# Nanobody side chains at the surface of a Streptomycetaceae globin

The starting design is a nanobody (VHH) that rests all three CDR loops on a largely helical surface of its target, a globin domain-containing protein from Streptomycetaceae.

Target sequence: MTADISLIRSSFAAVQPHSSQVTEYFYDHLFTHNPGVRPLFAAHLDEQRDRLWAALGALVANLENTDTLTGMLQNLGRRHAGYGALAEHYPAVGTSLIAALRHCAGDAWTPAVEESWTAVYGVISSTMVAAGEAAQS

Starting design: QLQLVESGGGLVQAGGSMRLSCAASGSILLYKMGWHRQAPGKQRELVAAINLLRTFYDDSVKGRFTISRDNTKNTVYLQMNSLKVEDTAVYYCAREEYSFTGNRLYWGQGTQVTVSS

Folding the sequences together gives this model.
């Protein structure tokens, strides 16, 4: 396991007892800073918060299993494009995700942790965007 | 401060092979690493790239060039086979860093590849 993946997994484990707070902070931050994306989401977020957390856990668990990770991200990207997600939405989602993780990790969140999560989000988002665009063409 | 140092360039006959290396002073695992080239009088163009999940190739080099990496050495490679005169260029290593407002590219200094007929 590389140091970058170790930082992702250790920081995710540190926030795992706070999963409800992470997902609540995420949606609050996202909709406060990007009210225009609200219609893409369900009126009640309980199920979406659970799905978000489960998806994050699965992605983190598979960072060293590239075939599985690719398939998961392609499926997620196709599904989100079907709901109306566009490439331009992914930076806002990523910003709010990082903010939520940082908030809930507290002193465990270092510049190296943030750099690693930002880089992973770049891989996640580019893979999902590409799959969504291919499905919509 | 990230540093990218290319090596392995030089003169080669058409049909020959050459391997370029790019040593990074920091981690490459989670980043999109790429080889770009710039021929005289032309714009710099992406040749090949690699990230955590996939490799990408320009159509002009598919089947002839292979990008690879060694994450423990933070080094990216470009194996160039069946070289053509048209492959003559300065080859640059780049690390593409995701940013929520747009991606940033960090460049090496470049290595000359000259393919003679």
């Amino acid at each position: 396991m590389t140091a970058d993946i170790s930082l992702i997994r250790s920081s995710f484990a540190a926030v795992q007892p706070h999963s409800s707070q992470v997902t609540e902070y995420f949606y609050d931050h996202l909709f406060t800073h990007n009210p225009g994306v609200r219609p893409l989401f369900a009126a009640h977020l309980d199920e979406q918060r659970d799905r978000l957390w489960a998806a994050l856990g699965a992605l983190v668990a598979n960072l060293e299993n590239t075939d599985t990770l690719t398939g998961m991200l392609q499926n997620l990207g196709r599904r989100h494009a079907g709901y109306g997600a566009l490439a331009e939405h992914y930076p806002a989602v990523g910003t709010s995700l990082i903010a939520a993780l940082r908030h809930c990790a507290g002193d465990a969140w270092t510049p190296a942790v943030e750099e690693s999560w930002t880089a992973v989000y770049g891989v996640i988002s580019s893979t999902m965007v590409a799959a969504g665009e291919a499905a919509q063409s | 401060q990230l540093q990218l140092v290319e090596s392995g360039g030089g003169l080669v006959q058409a049909g020959g092979s050459m391997r370029l290396s790019c040593a990074a002073s920091g981690s490459i695992l989670l980043y999109k690493m790429g080889w770009h080239r710039q021929a005289p009088g032309k714009q710099r163009e992406l040749v090949a790239a690699i990230n955590l999940l996939r490799t990408f190739y320009d159509d002009s080099v598919k089947g002839r060039f292979t990008i690879s990496r060694d994450n423990t050495k933070n080094t990216v490679y470009l194996q160039m086979n069946s070289l053509k005169v048209e492959d003559t260029a300065v080859y640059y290593c780049a690390r593409e860093e995701y940013s929520f407002t747009g991606n940033r590219l960090y460049w090496g200094q470049g290595t000359q590849v000259t393919v003679s007929s």

Every structure and binding outcome here comes from prediction, not measurement. Numbering runs sequentially along each chain, without an antibody scheme, and residues belong to the binder unless labelled as the target's.

In CDR1, L29 lies against target T2 and I5, L30 meets target D4, S116, A119 and V120, and S27 and Y31 hydrogen-bond to target D4 and E115, respectively. CDR2 sets L52 and L53 around target V123. In CDR3, Y98 and F100 gather around target Y121, while E97 sits near target E115. Each variant is compared with the template, the best design so far, which is initially this one.

## 1. L53G

The L53G swap is predicted to destabilize the complex severely. In the template, this CDR2 leucine nestles against target T66, L69, V123 and T127; with glycine, the binder cannot be placed reliably. Removing the side chain probably costs hydrophobic packing and may also loosen the loop.

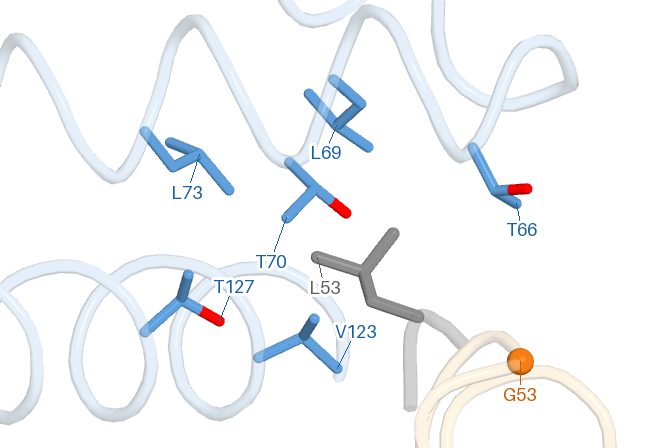
L53G laid onto the template's pose near target T66, L69, V123 and T127, with the old side chain gray, the new residue orange and the target's residues blue. Throughout, dashed lines are the polar contacts of just the one model drawn; the text goes by what most predictions agree on, which may be fewer bonds.

## 2. L29Y and E97R

Together, L29Y and E97R leave predicted stability about the same, and neither is kept. Y29 preserves the contacts with target T2 and I5 and adds a hydrogen bond to the backbone of target L63. R97 turns a like-charge approach to target E115 into a salt bridge. Other contacts form too, but L30 loses target S116 and A119, which may offset the gains.

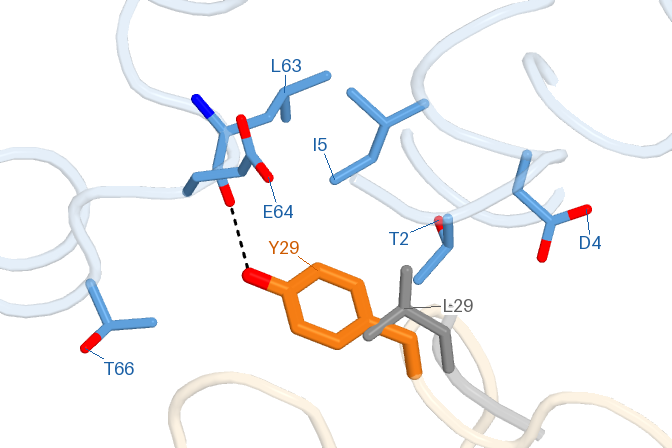
L29Y beside target T2, I5 and L63.

## 3. L29G, N51D, R54G and E97R

Combining L29G, N51D, R54G and E97R is predicted to destabilize the complex. G29 gives up target T2 and I5, and D51 loses the asparagine's faint contact with target S126. Position 54 has no lasting partner either way. R97 again pairs with target E115, so lost packing plausibly outweighs the better charge match, though no swap is isolated.

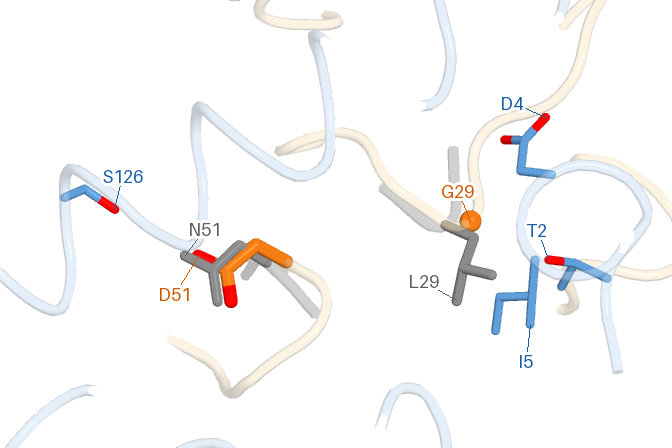
L29G and N51D with target T2, D4, I5 and S126.

## 4. L30Y, Y31F, L52A and Y98F

A large destabilization is predicted for L30Y, Y31F, L52A and Y98F, and no dependable binding geometry emerges. Tyrosine may be too bulky for L30's place against target A119 and V120. F31 lacks the hydroxyl for bonding to target E115, A52 offers less surface to target V123, and F98 also drops a hydroxyl. Their individual effects cannot be separated.

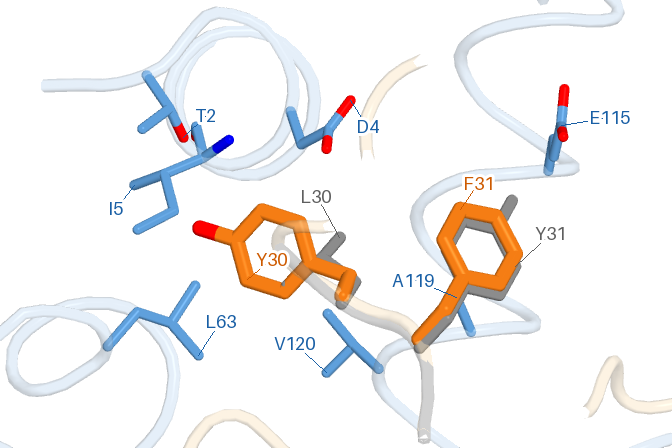
L30Y and Y31F laid onto the template's pose near target D4, E115, A119 and V120.

## 5. F100N

On its own, F100N is predicted to destabilize the complex. The CDR3 phenylalanine spans target P91, G94, T95, I98, T118 and Y121, whereas asparagine only hydrogen-bonds to target T95. That polar contact appears to be a poor substitute for a ring covering a broad patch.

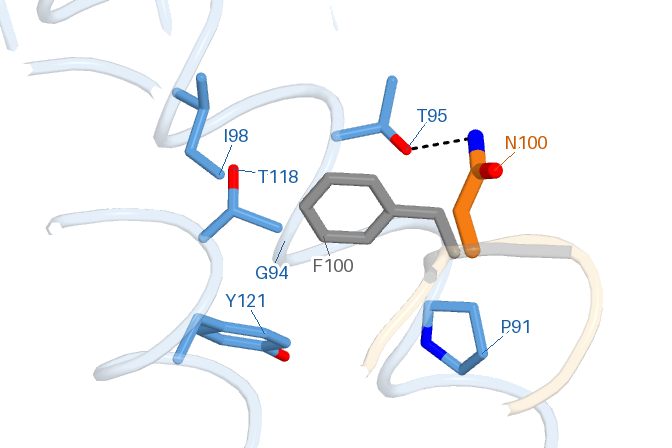
F100N among target P91, G94, T95, I98, T118 and Y121.

## 6. L29Y and F100L

The variant carrying L29Y and F100L is predicted to destabilize the complex. Y29 again bonds to the backbone of target L63, but L100 retains only target T95, and L30 loses target S116 and A119. Together with variant 5, this suggests that position 100 needs aromatic size and shape as well as hydrophobicity.

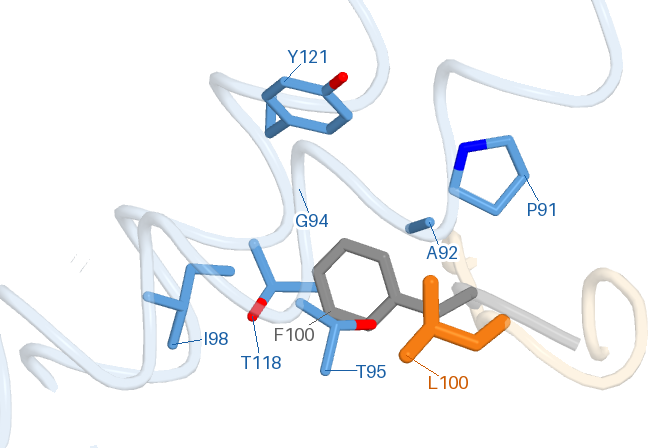
F100L among target P91, T95, I98 and Y121.

## 7. R54I, E97R, S99R and L105N

The swaps R54I, E97R, S99R and L105N are predicted to stabilize the complex, and all enter the template. I54 settles against target S126, where arginine had no steady partner. R97 removes the negative charge near target E115 without making a lasting contact, R99 grazes target A87 and P91, and position 105 stays off the interface.

Elsewhere, N51 gains a hydrogen bond to target S126 and the F100 backbone gains one to target T95, although L30 and Y98 shed some packing. Closer CDR2 contact and a more positive CDR3 could both contribute.

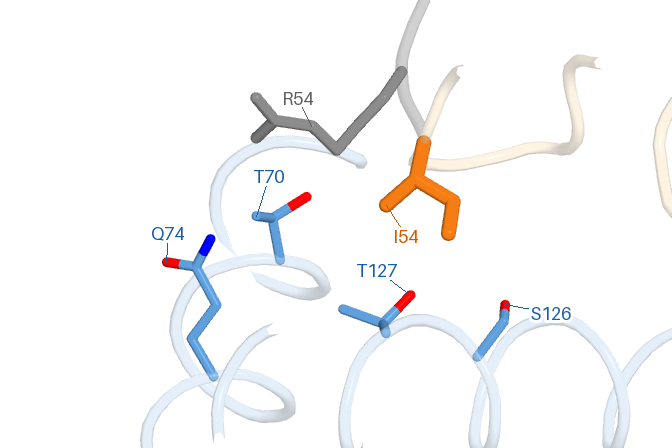
R54I beside target S126 and T127.

## 8. L29Y

Applied alone to the new template, L29Y is predicted to stabilize the complex and is carried forward. Tyrosine keeps leucine's packing against target T2 and I5 while reaching the backbone of target L63 with a hydrogen bond. Y31 also engages target D4. A ring tipped with a hydroxyl seems to suit this mixed site, although variants 2 and 6 show that it does not guarantee a net gain alongside other swaps.

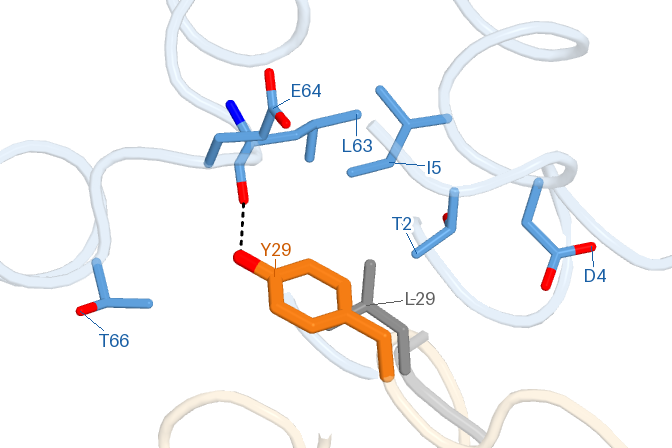
L29Y with target T2, D4, I5 and L63.

## 9. I28V, Y29L, I54R and N105L

Adding I28V to the reversions Y29L, I54R and N105L is predicted to destabilize the complex sharply. L29 cannot bond to the backbone of target L63, and R54 only brushes the surface where isoleucine lay against target S126 and T127. N51 loses its bond to target S126, while positions 28 and 105 remain out of contact. New polar contacts from Y31 and R97 to target E115 apparently fail to compensate.

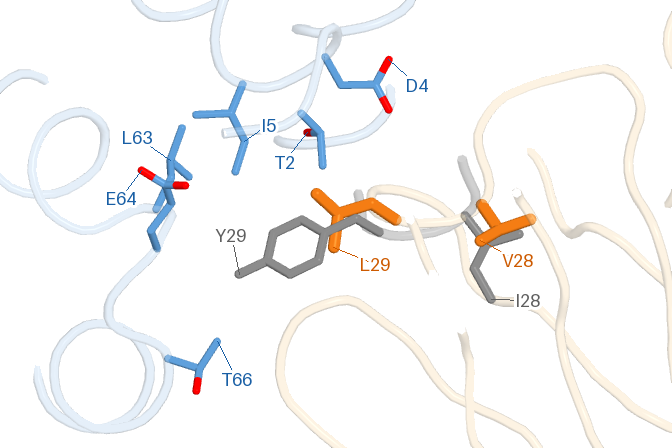
Y29L and I28V near target T2, D4, I5 and L63.

## 10. F56Y

Predicted stability is essentially unchanged by F56Y, so the template keeps phenylalanine. Neither ring makes a sustained contact with the target, which probably leaves the added hydroxyl with little to do.

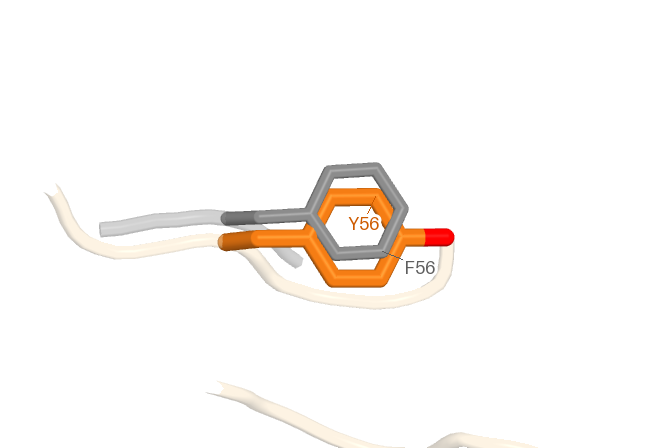
F56Y, with no target residue close enough to draw.

## 11. Y29L, I54R, R97E and N105L

The reversions Y29L, I54R, R97E and N105L are predicted to be roughly neutral, and the template stands. The bond to target L63 disappears, R54 makes only glancing contacts, and E97 returns a negative charge to the vicinity of target E115. L30 and Y31 pick up contacts with target A3, which may compensate.

The contacts do not readily explain why this fares so differently from variant 9. The sequence differs from the start only by S99R, however, suggesting that R99 contributes more than its faint contacts imply.

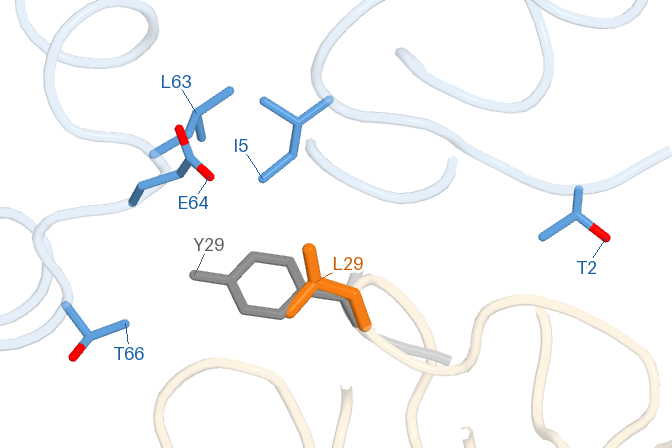
Y29L beside target T2, I5 and L63.

## 12. R95S and E96Q

Pairing R95S with E96Q is predicted to stabilize the complex, and both swaps join the template. S95 gives up the arginine's salt bridge to target E115, while position 96 has no steady contact before or after. R97 now forms a salt bridge with target D4 and lies against target A119. L30 regains target A119, as Y31 releases both of these target residues. The benefit may be indirect, with neutral residues at the base of CDR3 letting R97 find a better position.

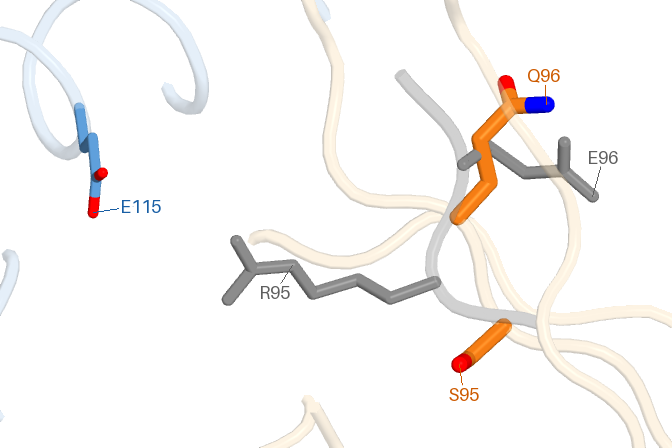
R95S and E96Q near target E115.

## 13. N51Y and R99G

With N51Y and R99G, the complex is predicted to be greatly destabilized, and the binder's placement becomes uncertain. In the template, N51 hydrogen-bonds to target S126 and R99 skims target T118. Tyrosine may crowd the asparagine's site, while glycine removes a positive charge and could make CDR3 too flexible. Either or both could be responsible.

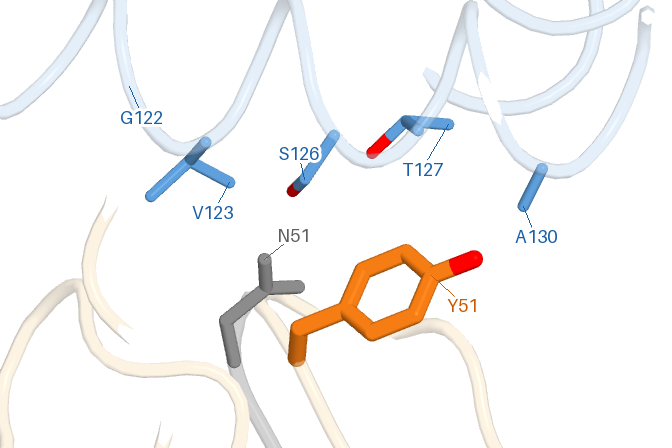
N51Y near target G122, V123, S126 and T127.

## 14. L30Y, L53Y, R97K and Y98F

Introducing L30Y, L53Y, R97K and Y98F is predicted to destabilize the complex heavily, leaving no trustworthy pose. Tyrosines may overfill the sites of L30, against target D4, A119 and V120, and of L53, against target L69 and V123. Lysine might also fail to reproduce R97's pairing with target D4. Variant 4 shares L30Y and Y98F, which casts suspicion on those swaps without isolating either.

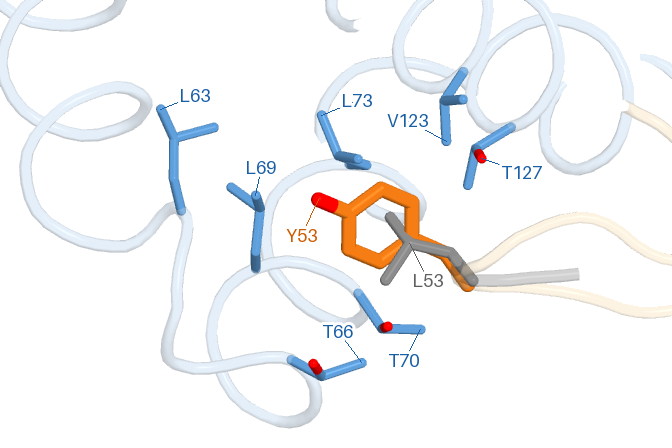
L53Y among target T66, L69, V123 and T127.

## 15. R99K

R99K makes little difference to predicted stability and is not adopted. Lysine, like arginine, only skims target T118, so either long, positive side chain seems acceptable at this edge of the interface.

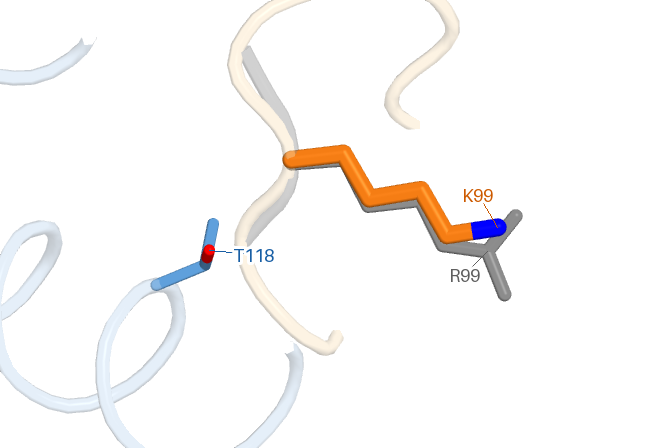
R99K beside target T118.

## 16. Y29L and R97E

The reversions Y29L and R97E are predicted to destabilize the complex strongly. L29 keeps target I5 but loses target T2 and L63. E97 exchanges the salt bridge to target D4 for a like-charge approach to target E115. Both swaps were tolerated within variant 11, so their cost seems to depend on context, perhaps because R97 now has a salt bridge to lose.

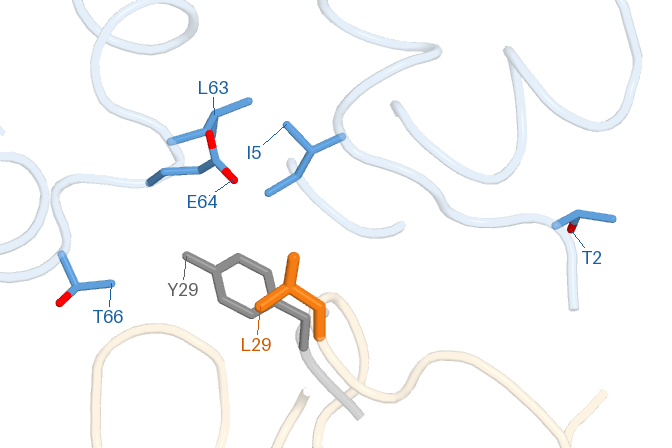
Y29L near target T2, I5 and L63.

## 17. Y29L, I54R, S95R and R97E

Making Y29L, I54R, S95R and R97E together is predicted to destabilize the complex by a wide margin. Positions 29 and 97 suffer the same losses as in variant 16. R54 holds target T127, but neither it nor N51 keeps its contact with target S126. R95 merely grazes target M1 and T2 instead of recovering its bridge to target E115, so the restored arginines appear to offer little compensation.

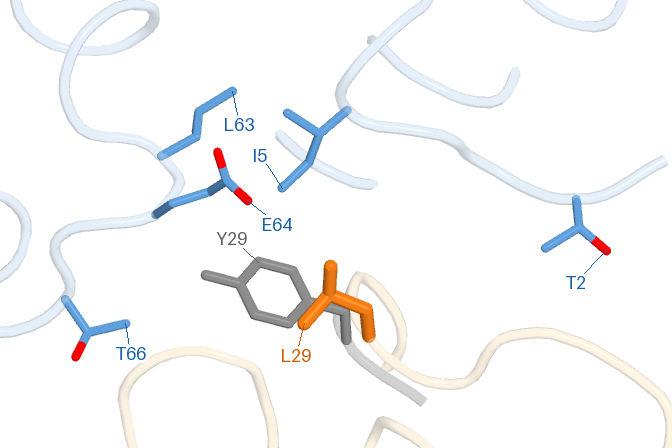
Y29L with target T2, I5, L63 and T66.

## The best design and what the target favors

Variant 12 is the best design overall. It carries L29Y, R54I, R95S, E96Q, E97R, S99R and L105N, has a confidently modelled interface, and is predicted to form a far more stable complex than the starting design.

Final design: QLQLVESGGGLVQAGGSMRLSCAASGSIYLYKMGWHRQAPGKQRELVAAINLLITFYDDSVKGRFTISRDNTKNTVYLQMNSLKVEDTAVYYCASQRYRFTGNRNYWGQGTQVTVSS

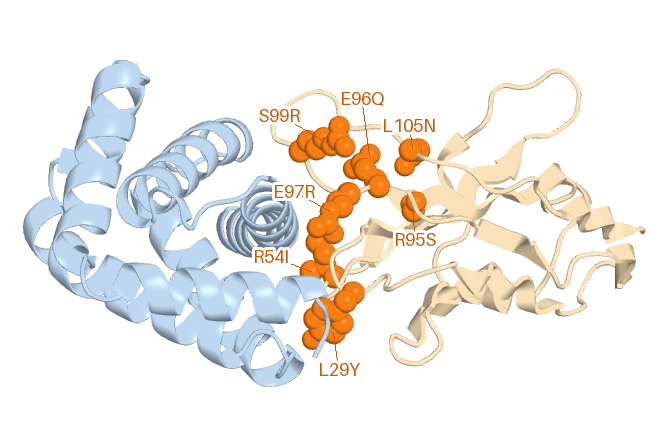
The whole final complex, with the target pale blue, the binder pale orange and the side chains that differ from the start as orange spheres.

The predictions favor well-fitted hydrophobic anchors: leucine at 53 against target T66, L69, V123 and T127, and phenylalanine at 100 across the patch around target T95 and Y121. They also favor tyrosine at 29, which combines packing near the target's N-terminus with a hydrogen bond to its backbone. Single swaps support each of these choices.

Combined swaps point more tentatively to leucines at 30 and 52, and to asparagine at 51 and isoleucine at 54 beside target S126. In CDR3, they suggest neutral residues at 95 and 96, arginine at 97 to pair with target D4, and a positive side chain at 99.

The predictions argue against shrinking the anchors and, less certainly, against tyrosine at 30, 51 or 53, or an acidic residue at 97 once the bridge to target D4 has formed. An added salt bridge or hydrogen bond does not by itself promise better predicted binding, particularly when packing is lost along with it.